Side-chain swaps in an antibody against an archaeal cofactor biosynthesis protein

The target is a dinitrogenase iron-molybdenum cofactor biosynthesis protein from Candidatus Woesearchaeota, possibly a single domain of it: MKVVVSAKSNDIKSEVDPRFGRCRYFIIAHIENKVITSIEIIENTAKELEHGAGTKAAEIVAETGAKVLITGRLGPNAIEALSHFGIQAYSATCDINSAIKDFIDEKLKRI

The starting binder is an antibody Fv, with heavy-chain and light-chain variable domains: VH: QVQLVQSGAELKKPGSSVKVSCKASGYTLTIGMMNWVKQAPGQGLEWIGRIVPASGITHYNQDFKDKATLTVDKSTNTAYMELSSLRSEDTAVYYCARSRRLSLADWGQGTLVTVSS VL: DIQMTQSPSTLSASVGDRVTITCKASENIGIYLSWYQQKPGKAPKLLIYGASKLQTGVPSRFSGSGSGTDFTLTISSLQPDDFATYYCGQFSLLSSTFGQGTKVEVK

The site is mostly helical, spanning target Thr45 to Lys67 and Ala81 to Gly86, with Lys2 on a nearby strand. Numbering is sequential along each chain, with no antibody scheme applied. All structures and outcomes here are computed, and real binding may differ. Each trial is compared with the baseline, the best design so far.

1. Problem: Light-chain Ser92, in CDR-L3, only grazes target Lys56 and Glu59. What is the predicted impact of swapping serine 92 to tyrosine? Solution: Predicted binding strength decreases sharply, and the starting design remains the baseline. The variant cannot be placed on the target with confidence, so its contacts are unknown. A large ring may not fit here.

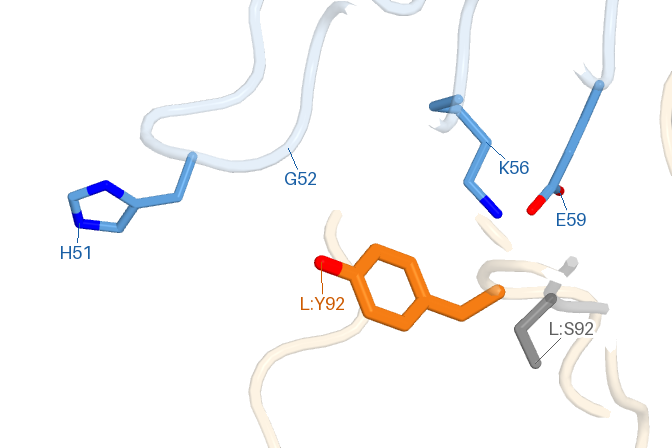
Light-chain serine 92 to tyrosine, overlaid on the baseline pose near target Lys56 and Glu59, with the old side chain gray, the new one orange and target residues blue. These views use one predicted model apiece and draw its polar contacts as dashes; the description keeps to bonds found in a majority of the models.

2. Problem: Heavy-chain Ile31, in CDR-H1, brushes target Lys2, Glu63 and Thr64. Does isoleucine 31 to lysine send predicted binding up, down or leave it flat? Solution: Down, so the baseline stands. The lysine makes the same faint contacts. Its positive charge may be unwelcome beside target Lys2.

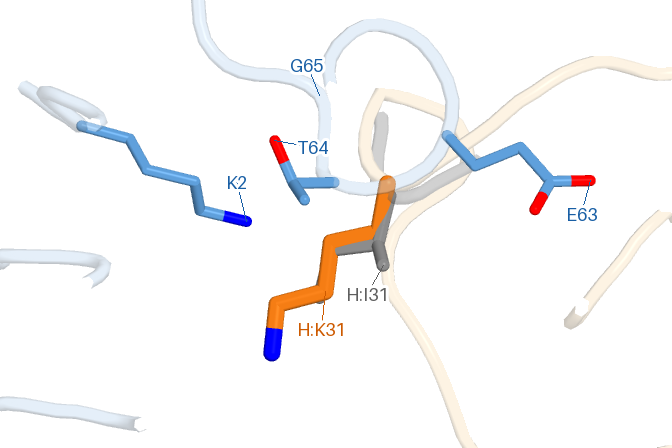
Heavy-chain isoleucine 31 to lysine, with target Lys2, Glu63 and Thr64.

3. Problem: Heavy-chain Gly56, in CDR-H2, has no lasting target contact, while light-chain Phe91, in CDR-L3, hydrogen-bonds through its backbone to target Lys56. Does predicted binding rise after glycine 56 to aspartate together with phenylalanine 91 to isoleucine? Solution: Yes, it rises, and both swaps enter the baseline. Asp56 finds no steady partner, Ile91 keeps the backbone bond, and heavy-chain Ala54 now rests against target Lys67. These contacts explain little, and neither swap can be credited alone.

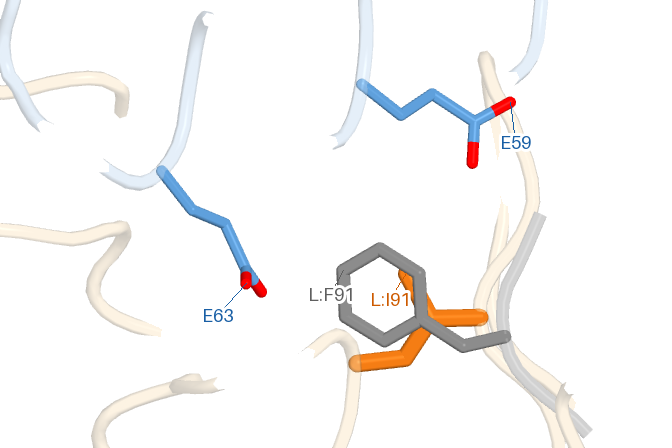
Light-chain phenylalanine 91 to isoleucine, with target Glu59 and Glu63.

4. Problem: In CDR-H2, heavy-chain Ser55 hydrogen-bonds to the backbone of target Phe85, and Ile57 lies against target His84 and Phe85. Do serine 55 to isoleucine and isoleucine 57 to valine together compromise predicted binding? Solution: Yes, severely, and both are dropped. No reliable pose emerges. Removing the serine hydroxyl could matter, but this trial cannot separate the swaps.

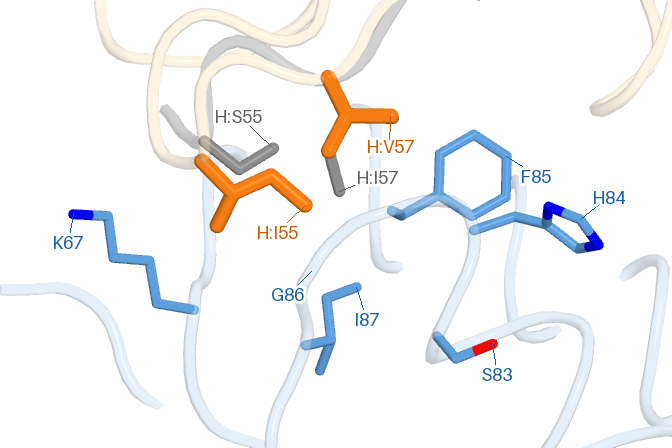
Heavy-chain serine 55 to isoleucine and isoleucine 57 to valine, overlaid on the baseline pose near target His84, Phe85 and Gly86.

5. Problem: Heavy-chain Ile31 still sits at the fringe of target Lys2, Glu63 and Thr64. How does isoleucine 31 to aspartate affect modelled binding strength? Solution: Modelled binding strength increases, and Asp31 joins the baseline. It forms a salt bridge with target Lys2, although heavy-chain Gly32 loses its backbone hydrogen bond to target Glu63. Since lysine here did worse, this position appears to favor a charge opposite to that of Lys2.

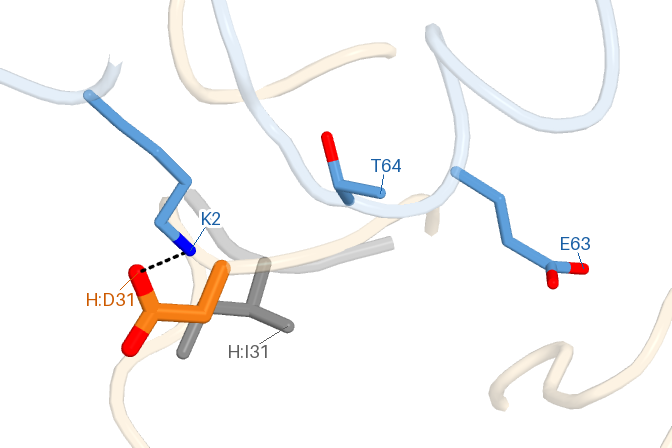
Heavy-chain isoleucine 31 to aspartate, with target Lys2, Glu63 and Thr64.

6. Problem: Heavy-chain Ile57 leans on target His84 and Phe85. With isoleucine 57 to valine alone, is predicted binding up, down or flat? Solution: Essentially flat, and the baseline keeps isoleucine. The shorter valine still reaches Phe85 but lets go of His84. That contact seems dispensable, which shifts suspicion in trial 4 toward position 55.

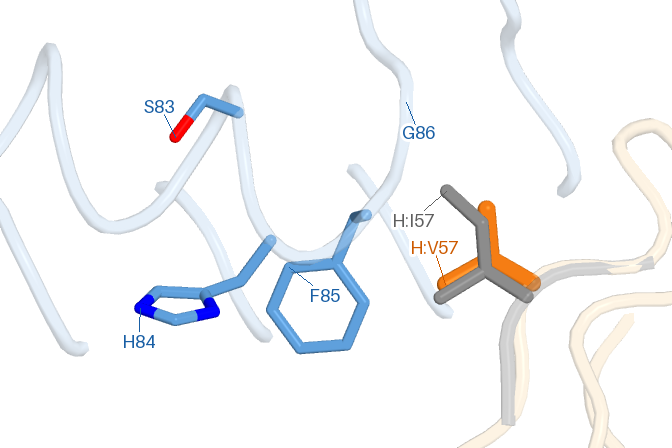
Heavy-chain isoleucine 57 to valine, with target His84 and Phe85.

7. Problem: Light-chain Ser92 again just skims target Lys56 and Glu59. On the present baseline, does predicted binding rise after serine 92 to tyrosine? Solution: No, it falls steeply, and serine stays. The ring adds no firm contact, and neighboring light-chain Leu93 loses its contact with target His84. The extra bulk probably disturbs how CDR-L3 sits.

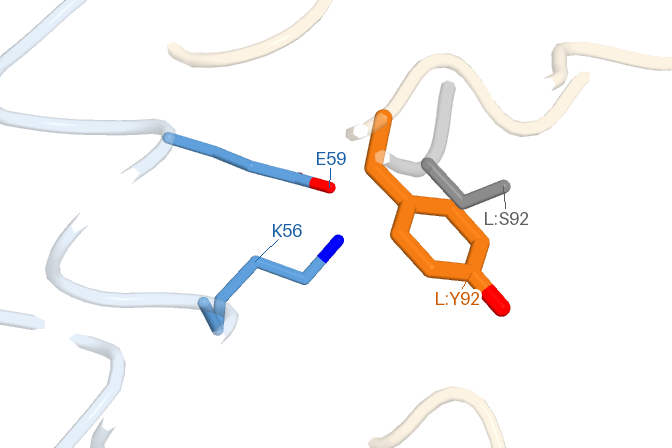
Light-chain serine 92 to tyrosine, with target Lys56 and Glu59.

8. Problem: Heavy-chain Ile57 contacts target His84 and Phe85, and light-chain Ser92 lightly touches target Lys56 and Glu59. Is computed binding compromised by isoleucine 57 to proline plus serine 92 to lysine? Solution: Yes, it weakens, and neither swap is kept. Both positions retain their contacts, while heavy-chain Val52, Ala54 and Ser55 gain packing against target Phe85, Gly65 and Gly86, respectively. The contacts do not explain the decline, and either swap could be responsible.

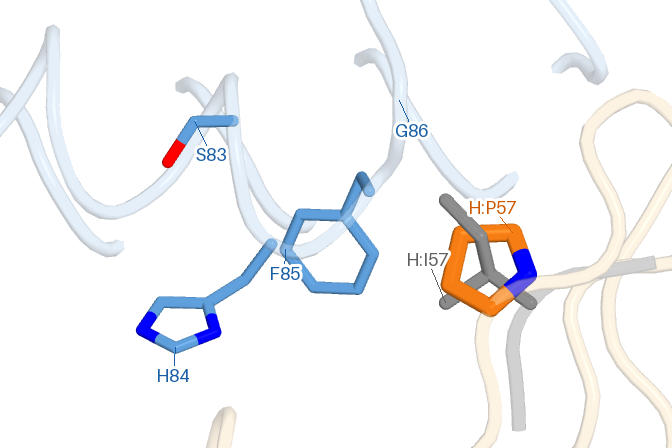
Heavy-chain isoleucine 57 to proline, with target His84 and Phe85.

9. Problem: Heavy-chain Met33, in CDR-H1, presses against target Glu63 and Phe85. What impact is expected from methionine 33 to leucine? Solution: Expected binding strength increases greatly, and Leu33 is carried forward. It keeps the Glu63 contact and trades Phe85 for target Ala62. A branched, less flexible hydrophobic side chain may fit this helix surface more snugly.

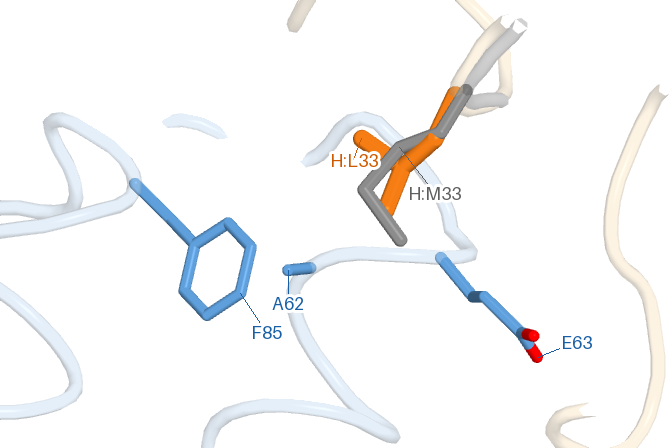
Heavy-chain methionine 33 to leucine, with target Ala62, Glu63 and Phe85.

10. Problem: Heavy-chain Arg100, in CDR-H3, makes a backbone hydrogen bond to target Glu63. Up, down or flat: where does arginine 100 to asparagine take predicted binding? Solution: Down, so arginine remains. Asn100 hardly meets Glu63, and heavy-chain Ser99 stops packing against it. Although the lost bond comes from the backbone, the arginine side chain may help position the loop or complement the glutamate's charge.

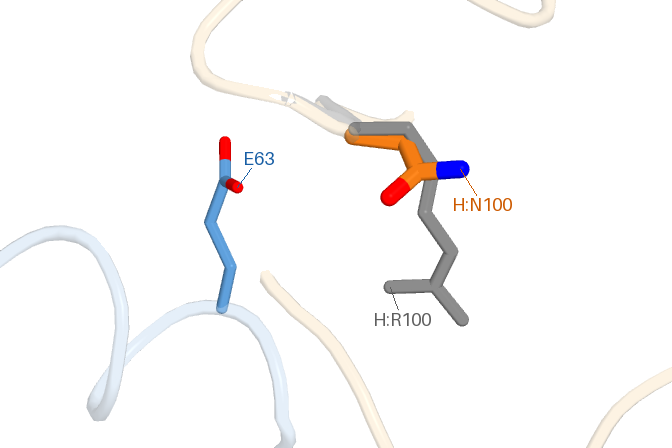
Heavy-chain arginine 100 to asparagine, with target Glu63.

11. Problem: In this baseline, heavy-chain Ser55 has only a glancing contact with target Phe85. Does modelled binding rise after serine 55 to isoleucine alone? Solution: No, it falls a long way, and the swap is discarded. Ile55 contacts target Lys67 and Gly86, but heavy-chain Ile57 comes off Phe85. The bulkier residue may push CDR-H2 out of place, and could by itself account for trial 4.

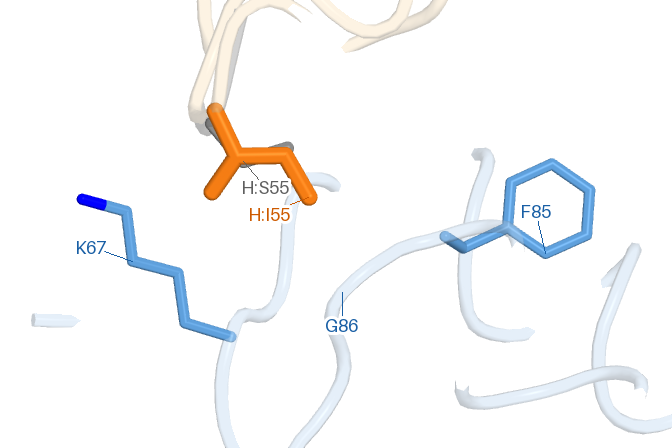
Heavy-chain serine 55 to isoleucine, with target Lys67, Phe85 and Gly86.

12. Problem: Heavy-chain Arg100 and light-chain Ile91 make backbone hydrogen bonds to target Glu63 and Lys56, respectively. Do arginine 100 to tyrosine and isoleucine 91 to asparagine compromise predicted binding? Solution: Yes, they do, and the baseline is unchanged. Asn91 preserves its bond, but Tyr100 merely brushes Glu63, and heavy-chain Ser99 loses its hydrogen bond to that residue. The resemblance to trial 10 suggests that losing arginine matters, though Asn91 may contribute.

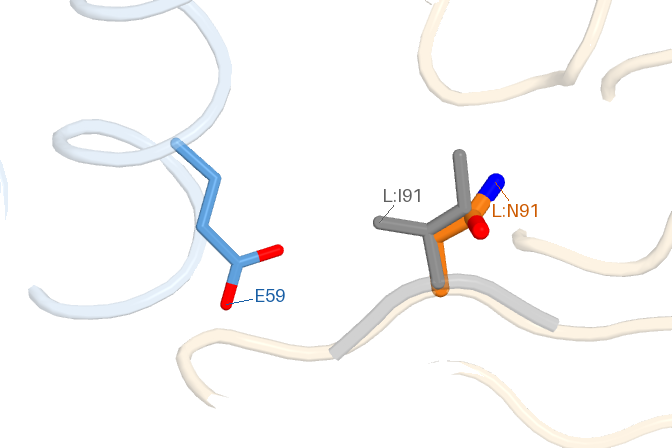
Light-chain isoleucine 91 to asparagine, with target Glu59.

13. Problem: Heavy-chain Val52, in CDR-H2, sits against target Phe85. What does valine 52 to lysine do to computed binding strength? Solution: Computed binding strength decreases, and valine is retained. Lys52 lies along target Gly65 and Phe85 and hydrogen-bonds to the backbone of target Ala66 and Phe85. Those bonds may not repay the cost of partly burying a charge near target Lys67.

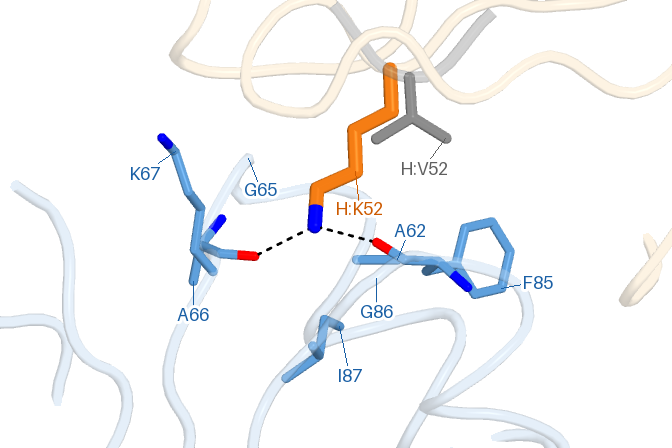
Heavy-chain valine 52 to lysine, with target Gly65, Ala66, Lys67 and Phe85.

14. Problem: Light-chain Tyr32, in CDR-L1, hydrogen-bonds to target Thr45 and the backbone of Thr45 and Ala46, and packs against Thr45, Leu49 and Lys56. Light-chain Leu93 nestles among target Thr55, Glu59, Ala81, His84 and Phe85, its backbone bonded to Glu59. After tyrosine 32 to leucine and leucine 93 to glutamine, is predicted binding up, down or flat? Solution: Far down, and neither swap survives. The variant has no dependable pose. One swap removes a hydrogen-bonding ring and the other makes a well-packed position polar, so either could be costly.

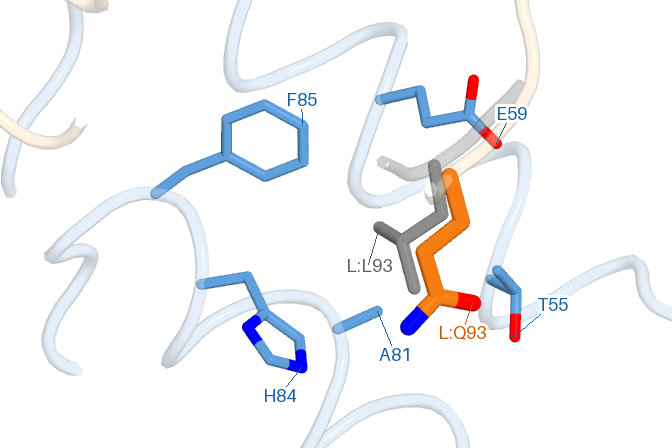
Light-chain leucine 93 to glutamine, overlaid on the baseline pose near target Thr55, Glu59, Ala81, His84 and Phe85.

15. Problem: Light-chain Tyr32 bonds to target Thr45 and Ala46 and rests on Thr45, Leu49 and Lys56. Does expected binding rise after tyrosine 32 to glutamine alone? Solution: No, it falls sharply, and tyrosine stays. Gln32 keeps a hydrogen bond to Thr45 and contact with Lys56, but loses the bonds to the target backbone and the packing against Thr45 and Leu49. Heavy-chain Arg100 also loses its bond to target Glu63. Tyrosine's broad ring and far-reaching hydroxyl probably work together.

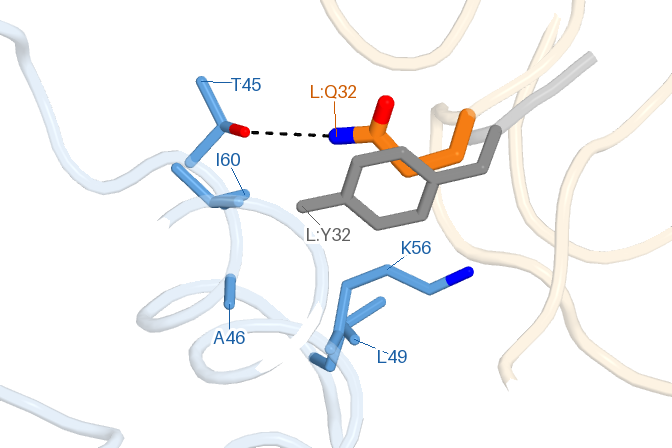
Light-chain tyrosine 32 to glutamine, with target Thr45, Ala46, Leu49 and Lys56.

16. Problem: Light-chain Gly30, in CDR-L1, grazes target Leu49, and light-chain Leu94, in CDR-L3, contacts target His84. Do glycine 30 to arginine and leucine 94 to arginine compromise modelled binding? Solution: Yes, heavily, and both are set aside. Arg30 lies against Leu49, but Arg94 has no steady partner. Heavy-chain Ser99 loses its packing and Arg100 its bond at target Glu63, while light-chain Ile91 loses its bond to target Lys56. Such scattered losses suggest the whole binder shifts, though neither swap is isolated.

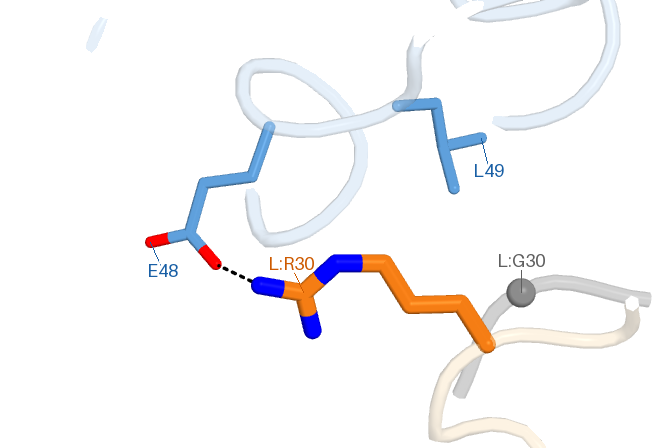
Light-chain glycine 30 to arginine, with target Glu48 and Leu49.

17. Problem: Heavy-chain Ser99, in CDR-H3, both touches and hydrogen-bonds to target Glu63. What is the predicted impact of serine 99 to asparagine? Solution: Predicted binding strength is largely unaffected, and the baseline keeps serine. Asn99 makes the same contacts, although heavy-chain Arg100 loses its backbone bond to Glu63. Either small polar side chain appears to serve, and that backbone bond alone may not be decisive.

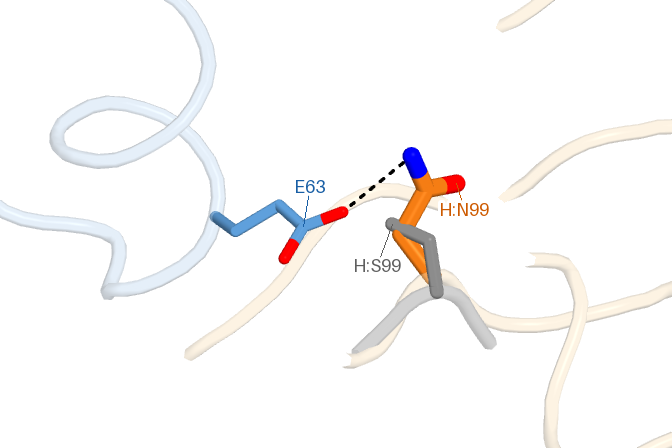
Heavy-chain serine 99 to asparagine, with target Glu63.

18. Problem: In CDR-H2, heavy-chain Arg50 scarcely reaches target Phe85, while Val52 rests on it. Do arginine 50 to tyrosine and valine 52 to tyrosine move predicted binding up, down or leave it flat? Solution: Steeply down, so the baseline holds. Tyr50 hydrogen-bonds to target His84. Tyr52 bonds to the backbone of target Ala62 and Ala66 and contacts Ala62, Gly65 and Phe85, and heavy-chain Ser55 gains a bond to the Phe85 backbone. However, heavy-chain Leu33 comes away from Ala62 and Glu63, and His59 loses its bond to the His84 backbone. The rings may together crowd out more useful contacts.

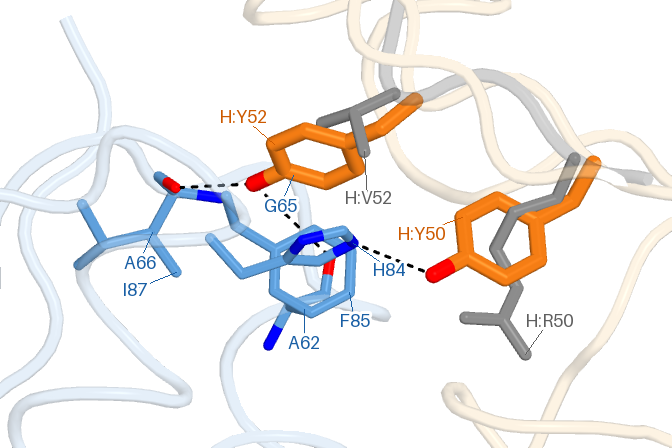
Heavy-chain arginine 50 to tyrosine and valine 52 to tyrosine, with target Ala62, Gly65, Ala66, His84 and Phe85.

The best design overall comes from trial 9 and carries heavy-chain Asp31, Leu33 and Asp56 with light-chain Ile91. It has a confidently modelled interface and is predicted to bind far better than the start.

Its sequences are: VH: QVQLVQSGAELKKPGSSVKVSCKASGYTLTDGLMNWVKQAPGQGLEWIGRIVPASDITHYNQDFKDKATLTVDKSTNTAYMELSSLRSEDTAVYYCARSRRLSLADWGQGTLVTVSS VL: DIQMTQSPSTLSASVGDRVTITCKASENIGIYLSWYQQKPGKAPKLLIYGASKLQTGVPSRFSGSGSGTDFTLTISSLQPDDFATYYCGQISLLSSTFGQGTKVEVK

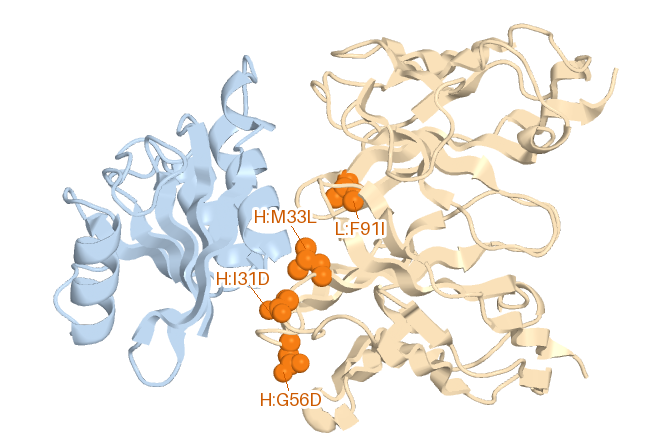
The final complex, with the target pale blue, the binder pale orange and the side chains that differ from the start as orange spheres.

What does this target want? In the heavy chain, the predictions favor aspartate at 31 facing target Lys2, and leucine at 33 against target Ala62 and Glu63. CDR-H3 holds Glu63 through a small polar residue at 99 and the backbone of Arg100, Arg101 and Leu102, with arginine preferred at 100. Around target Phe85, they favor compact side chains: valine at 52, serine at 55, and isoleucine or valine at 57.

In the light chain, they favor tyrosine at 32 for target Thr45, Ala46 and Leu49, and a small residue at 92. Leu93 and Leu94 supply hydrophobic packing around target His84, though they were only swapped in combination.

The predictions argue against lysine at heavy-chain 31 or 52, and against bulk at heavy-chain 55 or light-chain 92. Added contacts are no guarantee of better predicted binding, especially when neighboring residues lose theirs.